How can a protein grip a surface where greasy leucines lie among charged glutamates, lysine and arginine? It has to cover the nonpolar side chains while leaving charges and backbone groups either in water or with a suitable partner. That is the problem posed by a patch of strands and loops on the target, a phage tail fibre protein N-terminal domain-containing protein. The binder is a nanobody, whose three variable loops are called CDR1, CDR2 and CDR3.

Target sequence: MTDYANHTEAVVTLLARTKMMKARAGILPLPKITGIAFGDGGTDSDSQVLTPDGSQTELNHELLRKPIDRYTVLSDTKCRYECTLEKGELTGAYISEAALYDEEGDLVAIKNFLPKGKDSDLEMTIQMDDEF

Starting nanobody: EVQLVESGGGLVQPGGSLRLSCAASGYTFKYGTMGWYRQAPGKGREFVAAIYSKYYTNYADSVKGRFTISRDNSKNTVYLQMNSLRAEDTAVYYCAARPLKPDEPDYWGQGTQVTVSS

Folding the sequences together gives this model.
């Protein structure tokens, strides 16, 4: 079992859906995905994974954000974005929320999950998929 | 384009205090990682402090408990409050910002001199 942690499906934000609508209508170009934001606010006080609100414009408790390292086209409608937290980053944090952000700094998709502890001895690569 | 401008450096006696400011323009300040580095004569540039978000900061061991990094998003300004200054804190202090997009370099200010001397 490779993904047995309790977590929610990623929620595409209202703002991201608005930008996609405008891009299809030819009003504005669609901004590129540029990075991943990380936080520890994805669970409640009882350690239950919260469902992201689609109208959310921020993580609940954003600790840092940084550019993607790379992306991989997985299928005609799916792209995987990767970001590595270095050995010294977020040491001692329990990450439970992550989001894709675009070149305008806006959140595109938000995923909450059971806390993942970050150890100072290890780097941690986080993947987020954008699927249509 | 991103510009970082430091101010607040100067001459101070040991045990004194200074507050450095770094004004940013052309940068998405609210979410950006910003920090302070310093370079003493004949030495390499060393990390001093960073602020990654309103919840996450980091400090070099040599300054913990004496220096505090903070930011004011309404002024697009990062501060370094330096207390209990020592002679070994004498250096040029540089403000830096991490890019938020791939393929951009780190951004640096021009530096401000801090001299701690009797």
């Amino acid at each position: 079992m490779t993904d047995y942690a309790n977590h929610t499906e990623a929620v595409v934000t209202l703002l991201a859906r608005t930008k996609m609508m405008k891009a299809r209508a030819g009003i504005l170009p669609l901004p590129k995905i540029t990075g991943i934001a990380f936080g520890d606010g994805g669970t409640d006080s009882d350690s239950q994974v919260l469902t992201p609100d689609g109208s959310q414009t921020e993580l609940n408790h954003e600790l840092l954000r940084k550019p993607i390292d790379r992306y991989t086209v997985l299928s005609d409608t799916k792209c995987r974005y990767e970001c590595t937290l270095e050995k010294g980053e977020l040491t001692g944090a329990y990450i439970s929320e992550a989001a894709l952000y675009d070149e305008e700094g806006d959140l595109v998709a938000i995923k909450n999950f059971l806390p993942k502890g970050k150890d100072s001895d290890l780097e941690m690569t986080i993947q987020m998929d954008d699927e249509f | 384009e991103v510009q970082l401008v430091e101010s607040g450096g100067g001459l101070v006696q040991p045990g004194g205090s200074l507050r450095l400011s770094c004004a940013a323009s052309g940068y998405t300040f609210k979410y950006g990682t910003m920090g302070w580095y310093r370079q003493a004569p004949g030495k390499g540039r060393e990390f001093v402090a960073a602020i990654y978000s309103k919840y996450y900061t980091n400090y070099a061991d040599s300054v913990k408990g004496r220096f505090t990094i903070s930011r004011d998003n309404s002024k697009n300004t990062v501060y370094l409050q330096m207390n209990s200054l020592r002679a070994e804190d004498t250096a040029v202090y540089y403000c830096a910002a991490r890019p938020l997009k791939p393929d951009e370099p780190d951004y640096w200010g021009q530096g401000t001199q801090v001299t701690v001397s009797s």

All structures and binding effects here are model predictions, and experiments might show something different. Residues are numbered sequentially along each chain, not by an antibody scheme. Every mutation is in the binder, and each variant is compared with the parent sequence, meaning the best design so far.

Binder Y56, in CDR2, rests against target L63, L64 and L90 and hydrogen-bonds to the L90 backbone. What happens when Y56I offers these leucines an aliphatic side chain?

Result: Predicted affinity is far lower, and the model cannot place the variant reliably. Hydrophobic character alone seems insufficient, as isoleucine lacks tyrosine's reach, ring and hydroxyl.

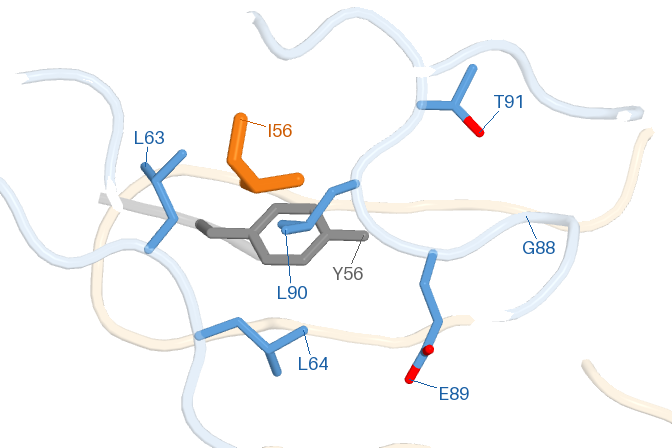
Y56I near target L63, L64 and L90, with the old side chain gray, the new one orange and target residues blue. Each close-up shows one of several predicted models, with close polar atoms joined by dashes; the text goes by what most predictions agree on, which may be fewer bonds.

Binder Y56 uses a hydroxyl to reach the backbone of target L90. How does Y56T fare, with a hydroxyl on a smaller side chain?

Result: The calculation strongly disfavors it and gives no dependable binding geometry. Threonine is probably too short to cover the leucines or put its hydroxyl in the same place.

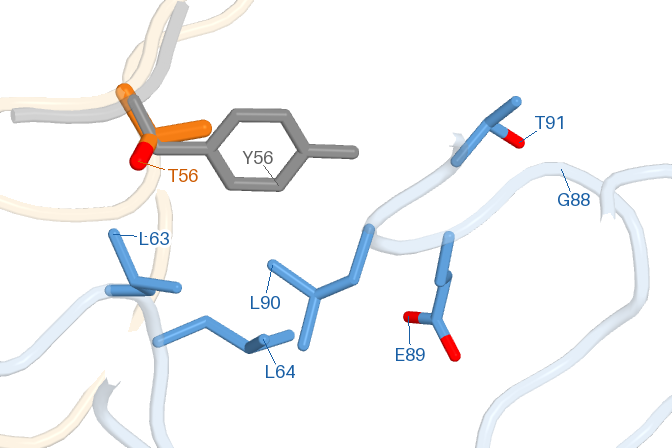
Y56T, overlaid on the parent's pose, near target L63, L64 and L90.

Binder P99, in CDR3, only grazes target P67. What does the larger side chain of P99Y do?

Result: The mutation is computed to be highly unfavorable, and the complex becomes uncertain. So slight a contact does not explain this, but proline's rigidity may help shape the loop.

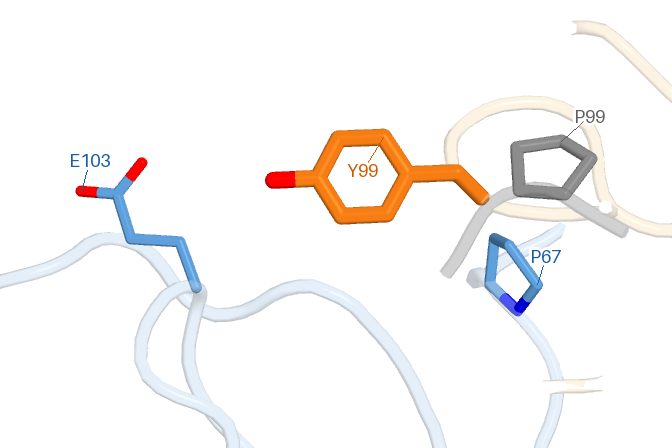
P99Y with target P67 and E103.

Binder S53, in CDR2, touches target L63 and hydrogen-bonds to the backbones of E62 and L63. What is the effect of adding a methyl group through S53T?

Result: Predicted affinity is essentially unchanged, and the parent sequence stays. Threonine keeps serine's contacts and adds a hydrogen bond between its own backbone and that of target L63. Binder Y52 gains contact with target E89 and L90 and takes over the L90 backbone hydrogen bond from binder Y56. There appears to be room for the methyl, with no net benefit.

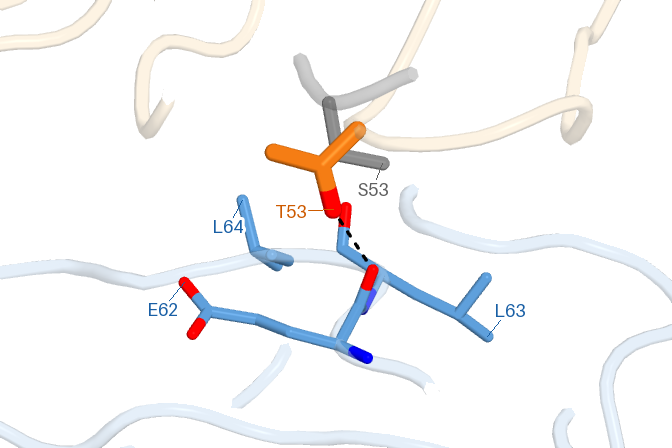
S53T beside target E62, L63 and L64.

Binder Y56 lays an aromatic ring against target L63, L64 and L90. What if Y56H makes that ring smaller and more polar?

Result: This variant is heavily disfavored by the calculation. Histidine touches only L90 and makes no hydrogen bond to it. Binder Y52 gains contact with target L90, while binder S53 trades its packing against target L63 for a bond between their backbones. Poorer coverage of the leucines is the likely cost.

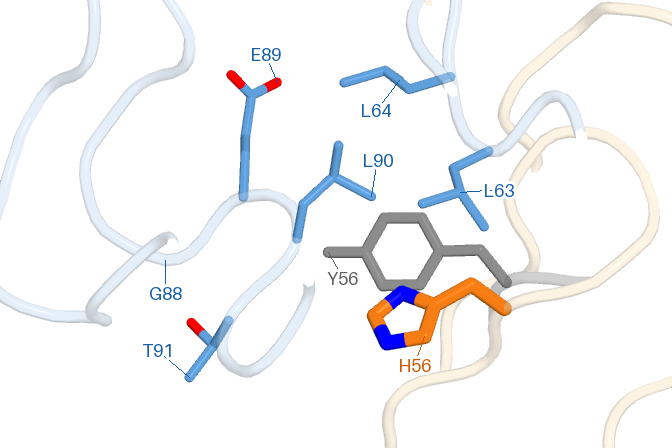
Y56H with target L63, L64 and L90.

Binder L100, in CDR3, lies against target R65, and its backbone hydrogen-bonds to target Y101. With target E103 also nearby, how is the positive charge of L100R received?

Result: Predicted affinity drops steeply, and no trustworthy arrangement emerges. Leucine can rest on the hydrocarbon stem of R65, whereas a second arginine may be repelled by its charge.

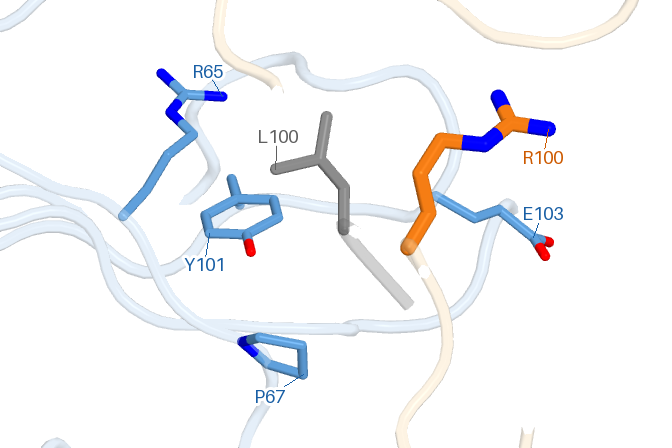
L100R among target R65, P67, Y101 and E103.

Glutamine can both donate and accept hydrogen bonds. How does Y56Q perform where the binder's tyrosine meets the target leucines and the L90 backbone?

Result: It is computed to be very unfavorable, with no well-defined complex. A flexible amide presumably cannot replace a broad ring against nonpolar side chains.

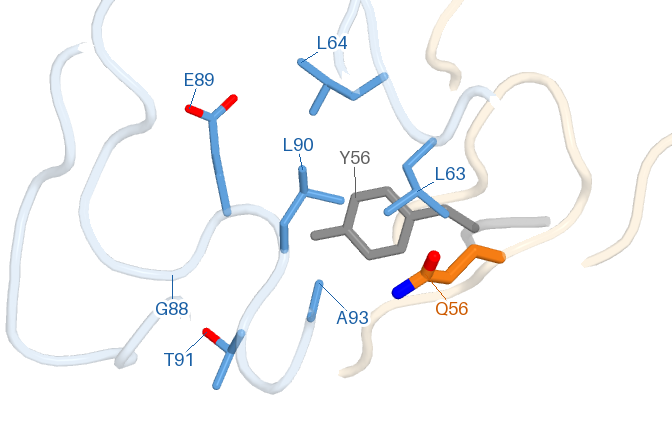
Y56Q near target L63, L64, L90 and A93.

Binder Y52, in CDR2, leans on target L64. What follows when Y52F removes just its hydroxyl?

Result: Predicted affinity is much lower, and the binder's placement is unresolved. The L64 contact alone does not account for this. The hydrogen bond from Y52 to the target L90 backbone, seen in the S53T variant, suggests one possible role for the hydroxyl.

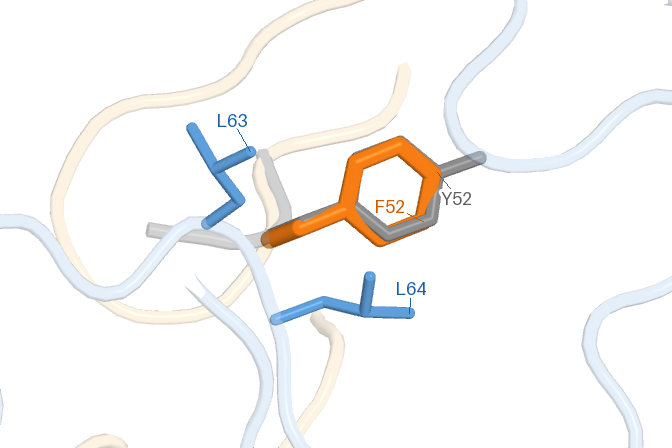
Y52F, superimposed on the parent's pose, with target L63 and L64.

What if Y52W replaces the same tyrosine, next to target L64, with a larger ring system?

Result: The calculation disfavors it by a wide margin and settles on no reliable structure. Tryptophan may be too bulky, and its hydrogen-bond donor sits in a different place from tyrosine's.

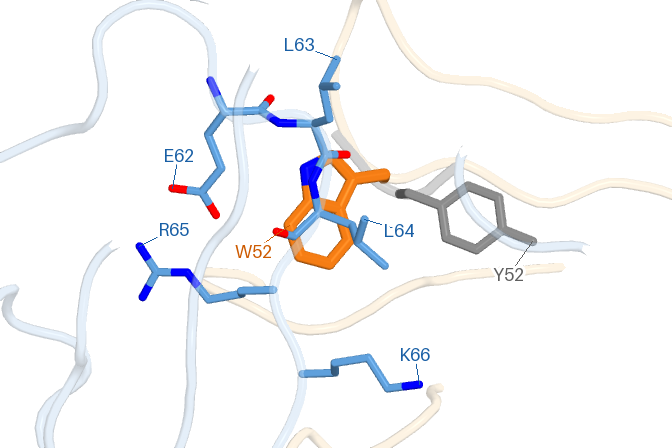
Y52W, overlaid on the parent's pose, with target E62 through K66.

Y52D exchanges the ring that touches target L64 for a short, acidic side chain. How does the interface respond?

Result: Predicted affinity falls sharply, again without a credible docking geometry. Aspartate gives up the nonpolar surface and may bring negative charge near target E89. Together, the substitutions at this position suggest that both ring and hydroxyl matter.

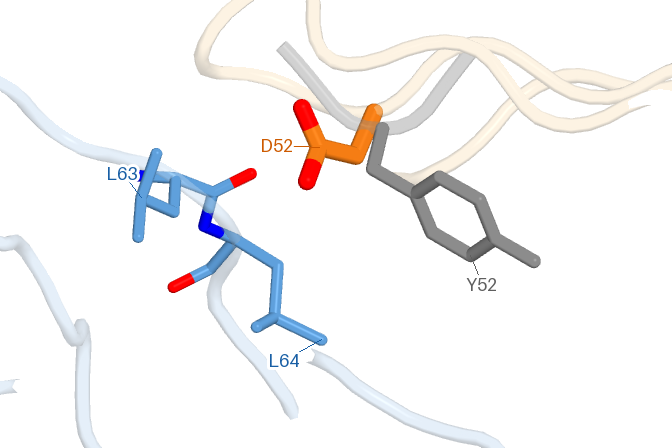
Y52D, placed on the parent's pose, beside target L63 and L64.

Binder Y55, in CDR2, sits against H61 in a target loop. What comes of broadening its aromatic face with Y55W?

Result: The mutation is computed to be unfavorable. Tryptophan still touches H61 and gains no new partner, so the contacts do not explain the decline. Extra bulk may be awkward here.

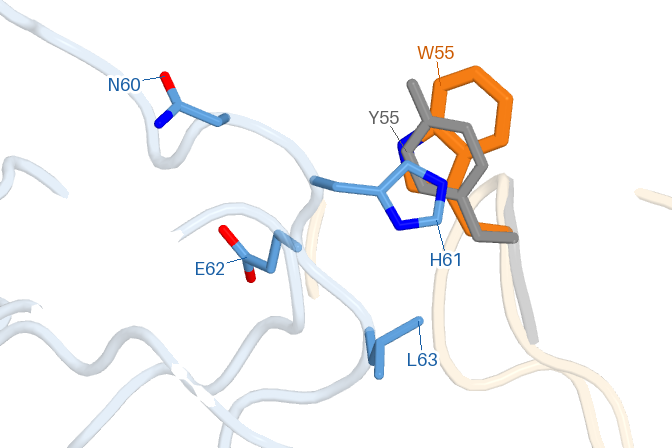
Y55W near target N60, H61, E62 and L63.

Binder R98, in CDR3, forms a salt bridge with target E89 but also lies near the like charge of target K66. What is the balance when R98Y removes its charge?

Result: The variant is strongly disfavored by the calculation, and its binding mode is unclear. The attraction to E89 probably outweighs any repulsion from K66, though the ring might also fit poorly.

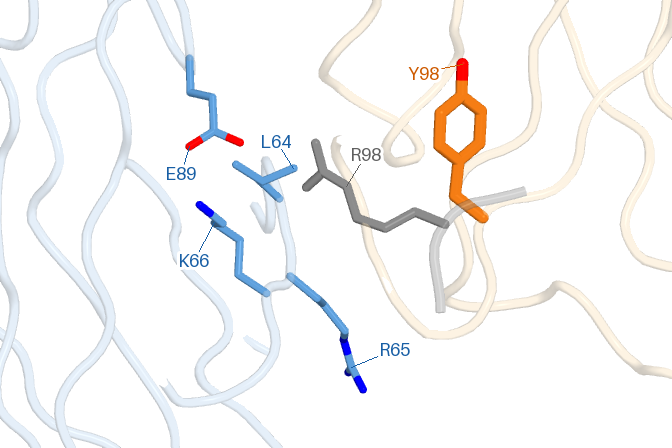
R98Y with target L64, R65, K66 and E89.

Binder Y31, in CDR1, contacts target E62 and R65. How does the slimmer, flexible side chain of Y31M compare?

Result: Predicted affinity is lower. Methionine finds no lasting contact, binder K30 loses its salt bridge to target E58, and binder L100 loses contact with target R65. The ring may help to steady its neighbors at the interface.

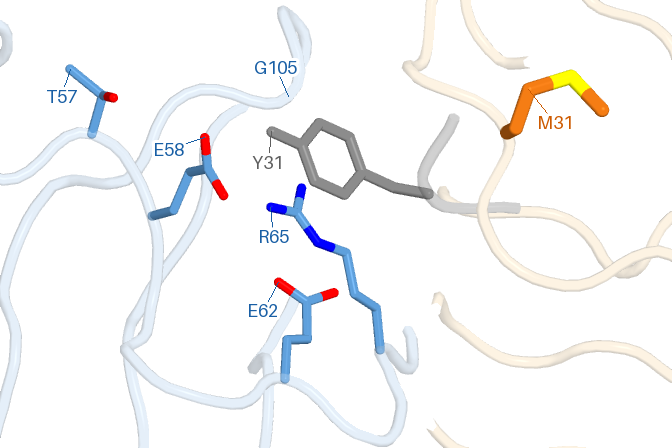
Y31M near target E58, E62 and R65.

Y55N replaces the binder ring that rests on target H61 with a small polar amide. What does that do?

Result: The mutation is computed to be favorable, and it becomes part of the parent sequence. Asparagine itself makes no persistent target contact. Binder Y52, however, now touches target E89 and L90 and hydrogen-bonds to the L90 backbone. Binder Y56 gives up its bond to that backbone, and the binder S53 side chain loses its bonds to target E62 and L63. A smaller residue may let CDR2 settle differently, which would also fit the penalty for tryptophan. The Y52 contacts are unlikely to be the whole explanation, since S53T gains them without benefit.

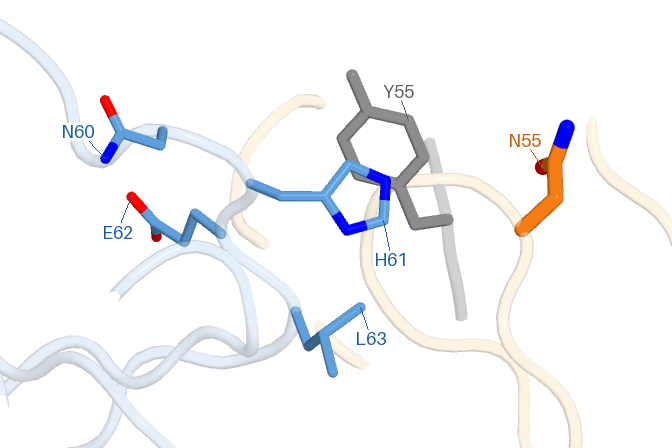
Y55N near target N60, H61, E62 and L63.

In the parent sequence, now carrying Y55N, binder K54 in CDR2 touches target H61. What happens if K54P stiffens the loop there?

Result: The calculation disfavors it. Proline keeps the H61 contact, so the cause is not evident from the interface. It may restrict the backbone to a less suitable shape.

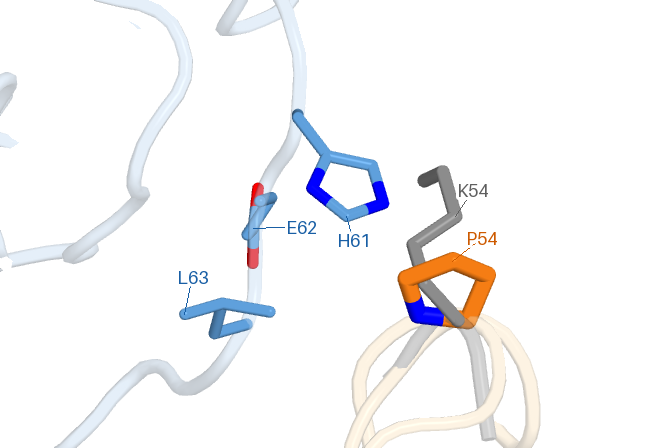
K54P beside target H61, E62 and L63.

Binder Y56 now contacts target L63, L90, T91 and A93 and hydrogen-bonds to the backbones of the last two. How does Y56R fare, with its long side chain and several donors?

Result: Predicted affinity is far lower, and the model finds no convincing placement. Arginine has reach, but its charge and flexibility probably suit this largely nonpolar patch poorly.

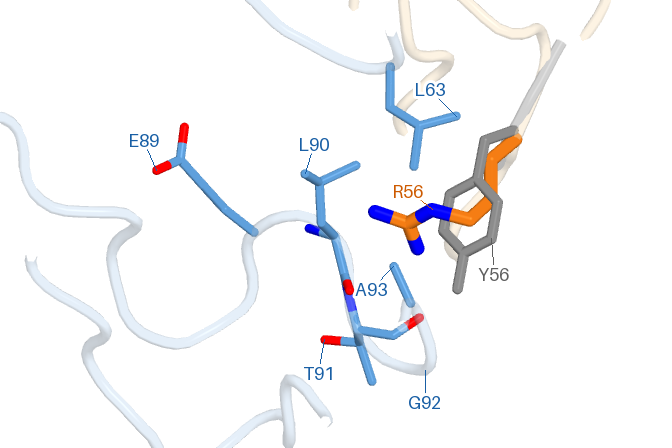
Y56R, overlaid on the parent's pose, with target L63, L90, T91 and A93.

Binder N58, in CDR2, touches target T91 and hydrogen-bonds to the L90 and T91 backbones. What changes with the longer, acidic side chain of N58E?

Result: It is computed to be highly unfavorable. The hydrogen bonds persist in the model, but both this residue and binder Y56 stop packing against target T91, and binder Y52 loses contact with target E89. The added length may disturb the fit, and the charge may be unwelcome near E89.

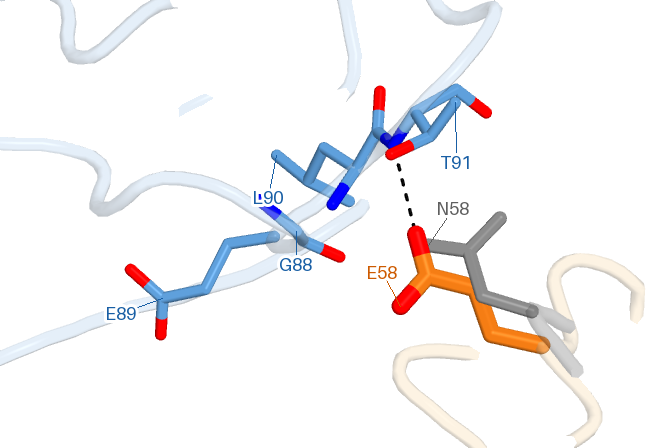
N58E with target G88, E89, L90 and T91.

Binder S53 now touches target L63 and shares a backbone hydrogen bond with it. What is the effect of S53L, which puts a larger, nonpolar side chain here?

Result: Predicted affinity is higher, and the mutation is kept. Leucine preserves both interactions with L63 and also lies against target E62. Binder Y31 loses its contact with E62, and binder K30 loses its salt bridge to target E58. Serine's hydroxyl no longer bonds to the target in this parent, so trading it for more packing surface plausibly pays. The neutral S53T adds less reach and comes from a different parent.

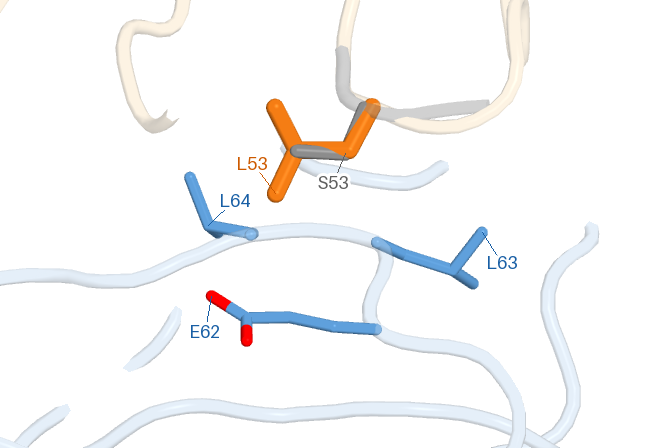
S53L beside target E62, L63 and L64.

The best design overall is S53L/Y55N. Its predicted affinity is far higher than that of the starting nanobody, and its interface is modelled with confidence.

Final sequence: EVQLVESGGGLVQPGGSLRLSCAASGYTFKYGTMGWYRQAPGKGREFVAAIYLKNYTNYADSVKGRFTISRDNSKNTVYLQMNSLRAEDTAVYYCAARPLKPDEPDYWGQGTQVTVSS

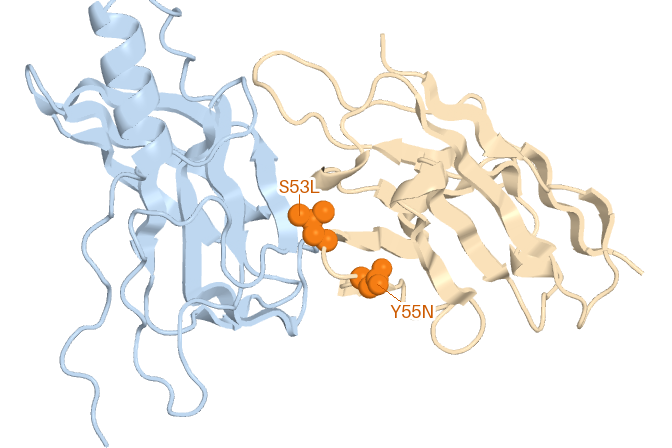
The whole final complex, with the target pale blue, the binder pale orange and the S53L/Y55N side chains as orange spheres.

The predictions favor a binder whose CDR2 covers target L63, L64 and L90 while hydrogen-bonding to the target backbone at L90, T91 and A93. Tyrosines at binder positions 52 and 56 do both jobs, and asparagine is preferred to glutamate at 58. Position 55 does better with a small polar residue than with a large ring. In that setting, leucine at 53 is favored against target E62 and L63.

Outside CDR2, the calculations favor binder Y31 and L100 against target R65, along with a positive R98, which ends up in salt bridges with target E86 and E89. Binder T33 touches target L64, and binder P102 touches target T34 and P67, though no variant tests them. The predictions argue against replacing either Y52 or Y56, adding bulk at 55, placing negative charge at 58 or positive charge at 100, and either introducing proline at 54 or exchanging the proline at 99 for a large aromatic residue.